How can a small helical protein hold a surface that is rich in positive charge yet offers only modest hydrophobic patches? That was the problem posed by our target, an HTH marR-type domain-containing protein from Devosia. Its site mixed arginines, a lysine and some glutamates with small polar side chains and exposed loop backbone.

The target sequence was: MTAIERFIEQMGLLSQEGGGARIAGRIFGLLLVEGREMSLHEISERLQVSRASVSTNARELAKRSILRLTSHAGDRQDYYELSESPYFTMLEQMAEQFHRHARVIAECIVPMEGVAPEALQRIGDLSNFYEKSAEILQNWAVALREDKAPHKDVE

The starting binder, a 93-residue minibinder, was: DEFFELYEFHVENIDIVIADIENDPDPDSPENRAILAELRRLKRDLNDIARRMREIGGDILEYAELEMEFQAKRQQFARVLDYKELQYAARNQ

All structures here were computed, and every effect came from comparing predicted interfaces, with nothing measured. The binder met the target through helices 1 and 3. Each variant was built on, and compared with, the best design so far, which we will call the template.

## Variant 1: positions 12, 75 and 85

We began with E12A+Q75N+E85L. Binder E12 had formed a salt bridge with target R59, and Q75 had grazed target G19. E85 had rested against target I23 and V49 and hydrogen-bonded to S50 and S53.

The combination was predicted to destabilize the complex severely, and no reliable binding arrangement emerged. Losing both carboxylates beside a basic surface was a plausible cause, but their effects could not be separated.

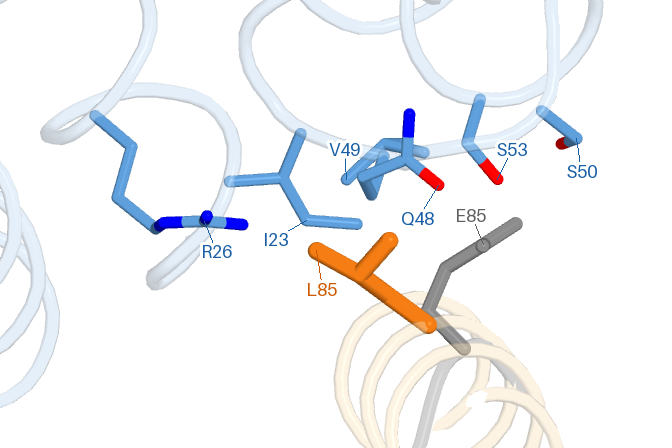
E85L near target I23, V49, S50 and S53, with the variant laid onto the earlier pose (old side chain gray, new one orange, target residues blue). Here and below, any dashes link polar atoms that lie close in one sampled model; some don't hold up in repeat predictions, and the text doesn't count them.

## Variant 2: positions 16, 60 and 82

In I16N+I60H+D82E, binder I16 had lain against target A52 and T56, and I60 against target E107. D82 had touched target A21 and R22 and hydrogen-bonded to the backbone of R22 and I23.

This set was predicted to impair binding. H60 kept its partner, but N16 only brushed target R59, and E82 touched R22 without the backbone bonds. Binder F77 and L81 gained contact with target T56, while H10 lost target E60. Poorer packing at 16 or altered geometry at 82 could have been responsible.

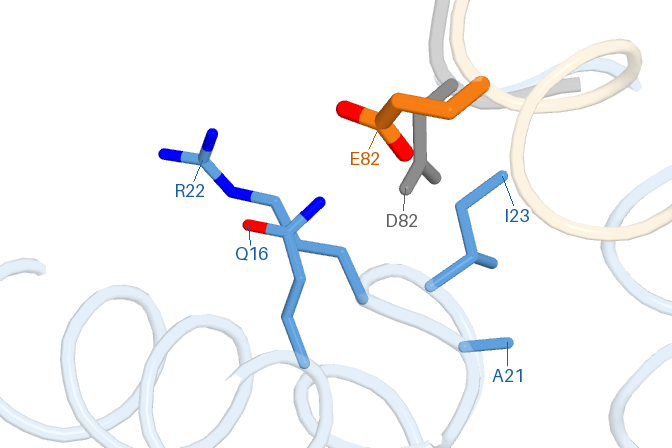
D82E beside target Q16, A21, R22 and I23.

## Variant 3: position 82

D82Y alone put an aromatic ring in place of the aspartate that bonded to the backbone of target R22 and I23.

The mutation was predicted to be neutral. Y82 lay against target R22 and hydrogen-bonded to it, and binder I16 gained contact with target R59. These new contacts perhaps offset the lost ones.

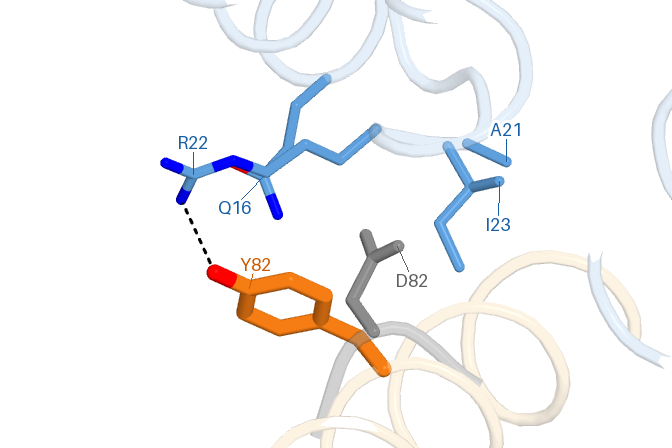
D82Y with target Q16, A21, R22 and I23.

## Variant 4: positions 9, 61 and 67

Next came F9Q+L61D+E67F. Binder F9 had covered target R59, E60 and K63, and L61 had nestled against target V104, E107 and C108. E67 had no consistent partner.

The predicted effect was strongly deleterious, with no dependable placement of the binder. Two hydrophobic contact residues had turned polar at once, and an aspartate at 61 would probably face repulsion from target E107.

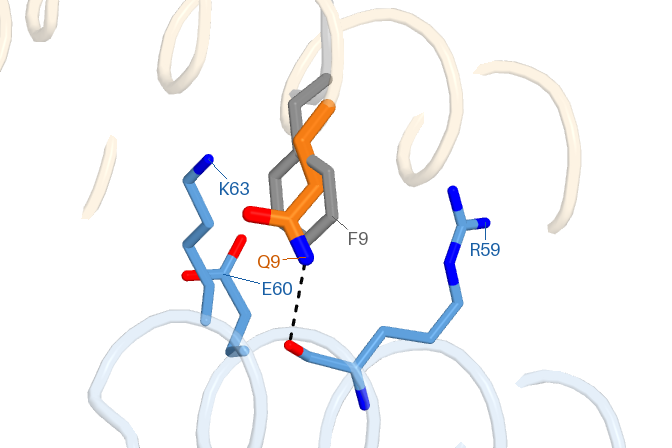
F9Q beside target R59, E60 and K63.

## Variant 5: position 84

K84E reversed the charge of a binder lysine that had hydrogen-bonded to target S50.

It was predicted to stabilize the complex, and became the template. E84 itself only skimmed target S50 and S53. Elsewhere, binder I16 reached target R59, A78 met target G20, and R79 bonded to the G20 backbone, while D82 gave up some contacts. Since E84 made no salt bridge, the gain may have come from a better overall charge match and a small resettling of the binder.

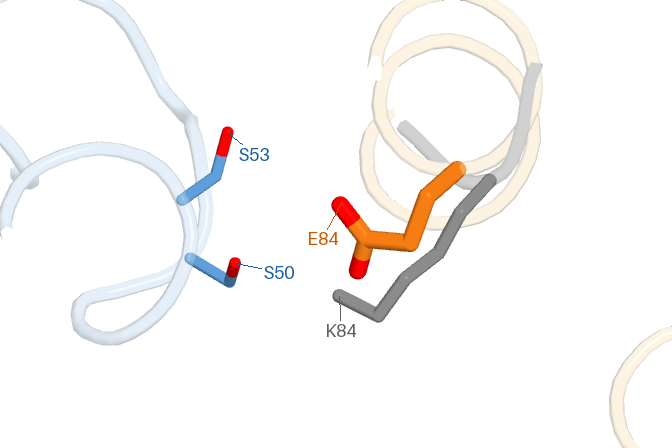
K84E next to target S50 and S53.

## Variant 6: positions 13, 82 and 92

We then had N13D+D82N+N92R. In the new template, binder N13 hydrogen-bonded to target R59 and the T56 backbone, D82 bonded to target Q16 and the R22 backbone, and N92 grazed target Q48.

Binding was predicted to be greatly impaired, and the complex could not be modelled with confidence. Aspartate cannot donate a hydrogen bond to a backbone carbonyl as asparagine can, which may have mattered at 13, although the other mutations were also suspects.

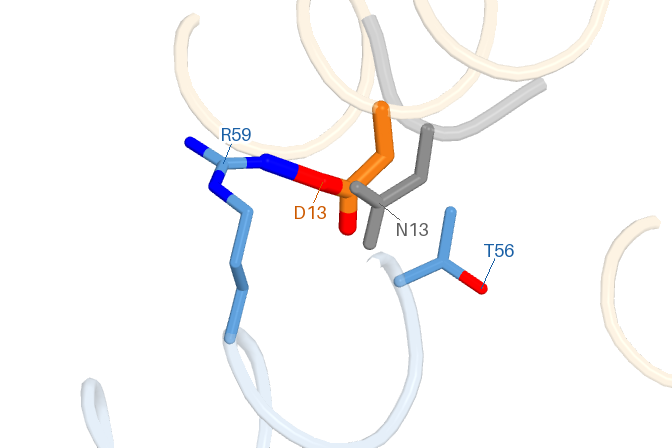
N13D with target T56 and R59.

## Variant 7: positions 60, 61 and 67

I60M+L61I+E67I addressed the early part of helix 3. Binder I60 had touched target R103 and E107, L61 had contacted target V104, E107 and C108, and E67 by now formed a salt bridge with target R100.

Together they were predicted to be deleterious. M60 retained only E107, I61 just reached C108, and I67 had no lasting partner. Isoleucine branches closer to the backbone than leucine and seemed to fit less well, but the lost salt bridge could equally have explained the result.

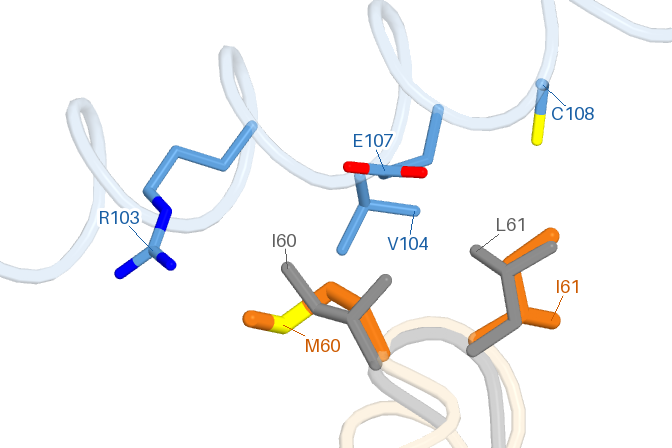
L61I and I60M facing target R103, V104, E107 and C108.

## Variant 8: positions 78, 85 and 88

For A78I+E85D+Y88L, binder A78 had sat against target G20 and A21, and Y88 along target Q48, V49 and S50. E85 had formed salt bridges with target R22 and R26 and touched I23 and V49.

The variant was predicted to destabilize the complex. I78 kept its neighbors and D85 its salt bridges, but L88 lost Q48. Binder Q75 gained a bond to the target G19 backbone, while R79 lost its bond to G20, and L61 and L81 lost some packing. The bulkier residue at 78 may have nudged the helix, though it was not tested alone.

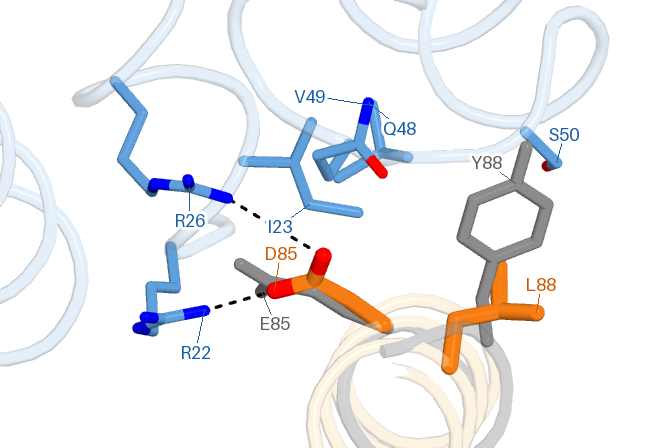
E85D and Y88L with target R22, I23, R26, Q48, V49 and S50.

## Variant 9: position 16

I16A shortened the binder side chain that lay across target A52, T56 and R59.

This single mutation was predicted to impair binding sharply. A16 made no persistent contact. Binder F77 and D82 picked up some packing, but L81 lost target A21 and E85 lost its salt bridge to target R22. The isoleucine apparently both filled a shallow hydrophobic patch and helped seat the binder.

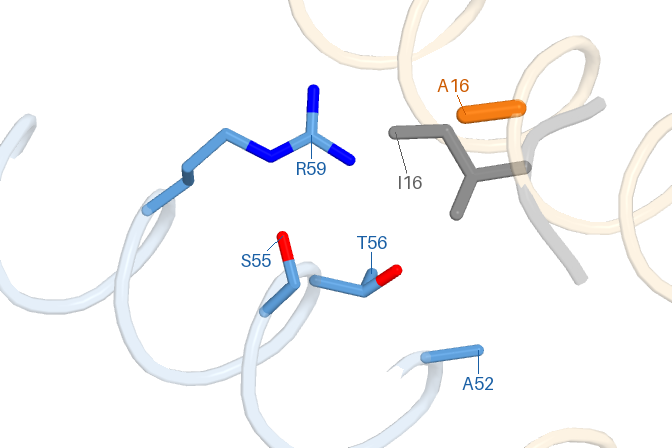
I16A opposite target A52, S55, T56 and R59.

## Variant 10: positions 67, 74 and 82

E67F+R74K+D82N changed three charged binder residues. E67 had paired with target R100, R74 with target E60, and D82 had bonded to target Q16 and the R22 backbone.

A large destabilization was predicted. K74 preserved its salt bridge, whereas F67 and N82 made only glancing contacts, and binder A78, R79 and L81 lost contacts with the target's G20–A21 loop. Suspicion therefore fell on the two missing carboxylates.

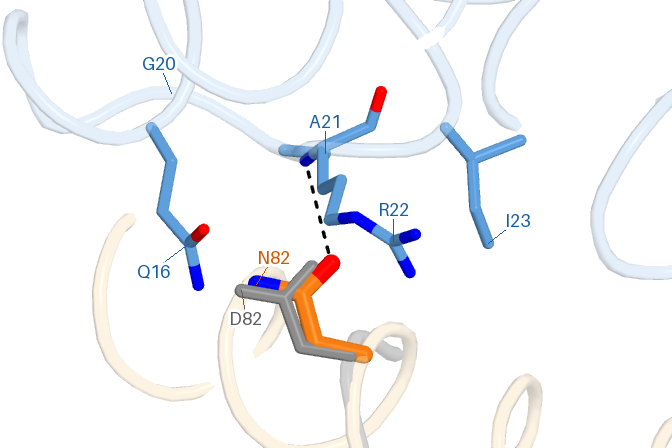
D82N among target Q16, G20, A21, R22 and I23.

## Variant 11: position 6

L6G removed a binder side chain that had leaned on target K63.

The predicted effect was neutral. G6 hardly reached K63, suggesting that this peripheral contact contributed little.

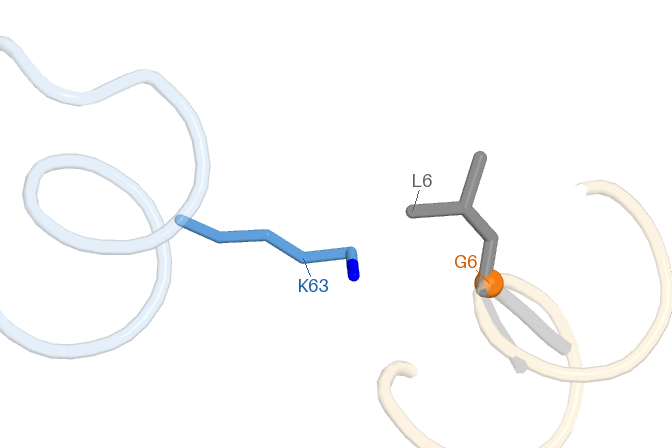
L6G next to target K63.

## Variant 12: position 82

D82N by itself swapped acid for amide at the binder residue bonded to target Q16 and the R22 backbone.

It was predicted to be highly deleterious. N82 kept the backbone bond but lost Q16, and binder R79 and L81 let go of target G20 and A21. This mutation might thus have accounted for much of the damage in variants 6 and 10. Tyrosine had been tolerated, so charge was not an absolute requirement, but that was in the starting design, which lacked the Q16 bond. The aspartate seemed to matter for the network formed after K84E.

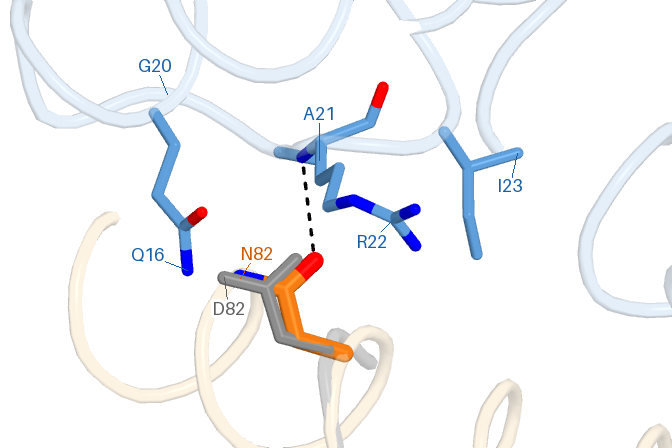
D82N with target Q16, G20, A21, R22 and I23.

## Variant 13: positions 38, 81 and 86

In E38T+L81Q+L86D, only binder L81 had a regular partner, target A21. Neither L86 nor E38, on helix 2, had one.

The trio was predicted to improve binding, and became the template. Q81 hydrogen-bonded to target T56, D86 formed a salt bridge with target R22, and binder D82 engaged R22 more fully. T38 still made no regular contact. The new polar pairings were the likely source of the gain, though this variant could not apportion it.

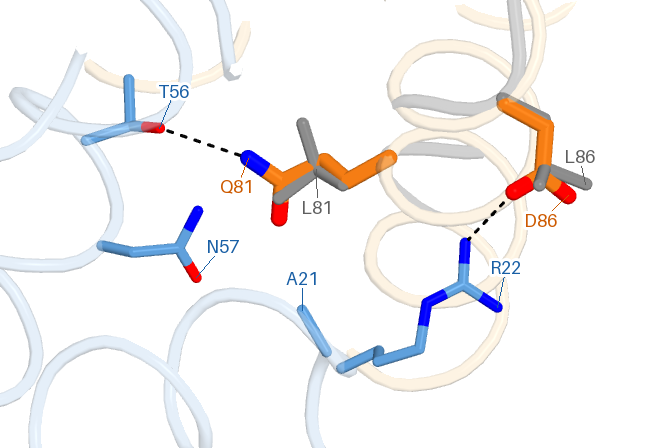
L81Q and L86D with target A21, R22, T56 and N57.

## Variant 14: positions 61, 64 and 85

L61F+A64S+E85M followed. Binder L61 had contacted target V104, E107 and C108, and A64 had brushed V104. E85 had paired with target R22 and R26 and touched V49.

Overall it was predicted to be neutral. F61 and S64 kept the same neighbors, and M85 lay along target R22, I23, R26 and V49. Binder I60 gained packing and Q81 bonded to target N57, while A78 and R79 lost target G20 and D82 lost target Q16. The added contacts may have balanced the lost salt bridges and hydrogen bonds.

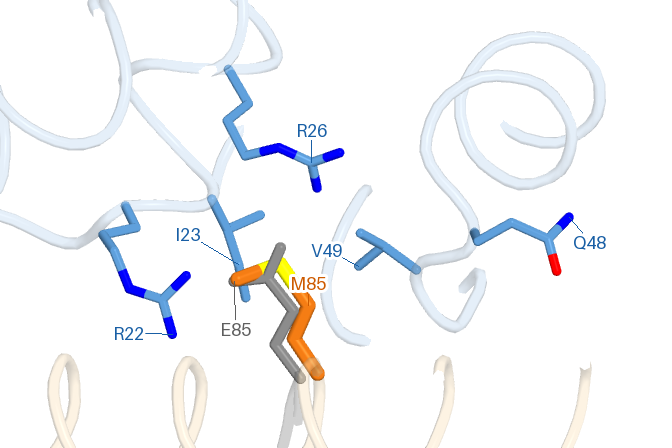
E85M among target R22, I23, R26, Q48 and V49.

## Variant 15: positions 9, 10 and 67

With F9K+H10K+E67Y, binder F9 had spanned target R59, E60 and K63, H10 had touched target E60, and E67 had paired with target R100.

The changes were predicted to destabilize the complex drastically, leaving no trustworthy model of it. Lysines near target R59 and K63 probably brought repulsion, on top of removing the phenyl ring and a salt bridge.

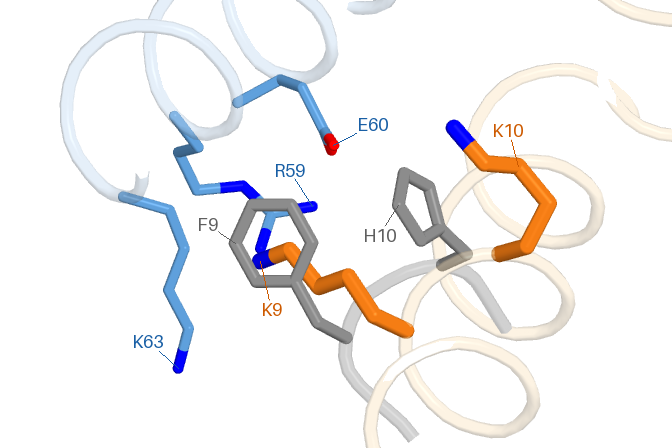
F9K and H10K facing target R59, E60 and K63.

## Variant 16: position 81

Q81L restored the original leucine in place of the binder glutamine that bonded to target T56.

The reversion was predicted to impair binding. L81 returned to target A21, the bond to T56 disappeared, and binder N13 also lost its bond to the T56 backbone. This isolated a contribution from Q81, probably through hydrogen bonding, while leaving those of D86 and T38 unresolved.

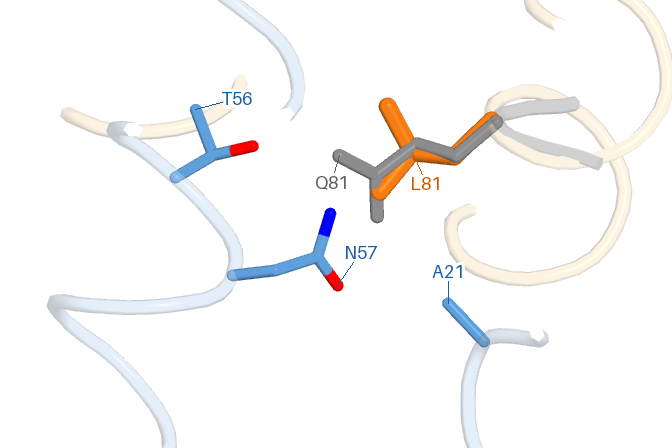
Q81L with target A21, T56 and N57.

## Variant 17: positions 5, 9 and 86

In E5D+F9D+D86Y, binder E5 had no consistent partner, F9 had covered target R59, E60 and K63, and D86 had paired with target R22.

The set was predicted to be severely deleterious, and the binder found no credible position. An acid apparently could not replace the ring at 9, despite basic neighbors, although losing the D86 salt bridge may also have contributed.

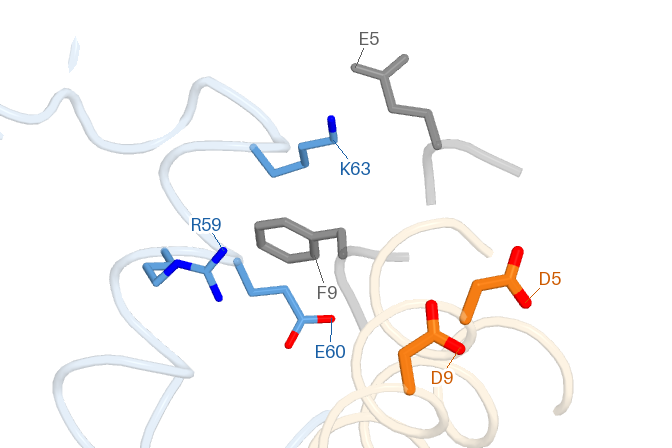
F9D and E5D with target R59, E60 and K63, the variant laid onto the earlier pose.

## What the target wants

The best design was variant 13, carrying E38T+L81Q+K84E+L86D. It had a confidently modelled interface and was predicted to bind far better than the start.

Its sequence was: DEFFELYEFHVENIDIVIADIENDPDPDSPENRAILATLRRLKRDLNDIARRMREIGGDILEYAELEMEFQAKRQQFARVQDYEEDQYAARNQ

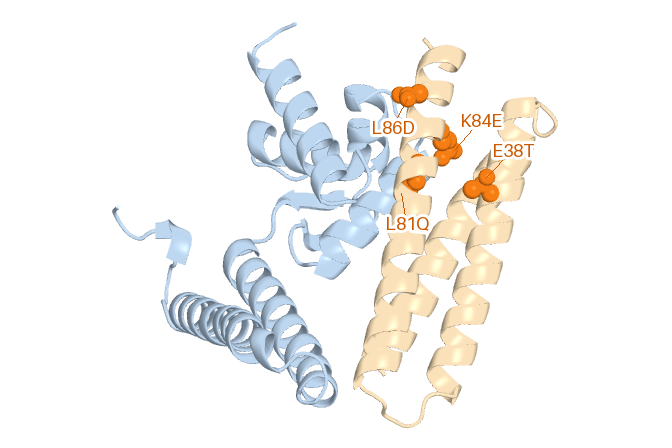
The whole final complex, with the target pale blue, the binder pale orange and side chains that differ from the start as orange spheres.

On binder helix 1, the predictions favored a substantial hydrophobic side chain at 16, over target A52 and T56. They also supported keeping F9 across target R59, E60 and K63, with E12 and N13 engaging R59, though these were only changed in combinations. L6 appeared dispensable.

On helix 3, single mutations favored glutamine over leucine at 81, glutamate over lysine at 84, and aspartate over asparagine at 82. Combined mutations pointed less firmly to leucine or phenylalanine at 61 against target V104 and C108, and to acids at 67 and 86 for target R100 and R22. Position 85 appeared to accept a long side chain, glutamate or methionine.

The predictions argued against trimming I16, making positions 9 or 61 polar, or adding positive charge near the target's basic residues. Even a substitution as modest as D82N was expected to be costly once that aspartate belonged to a hydrogen-bond network.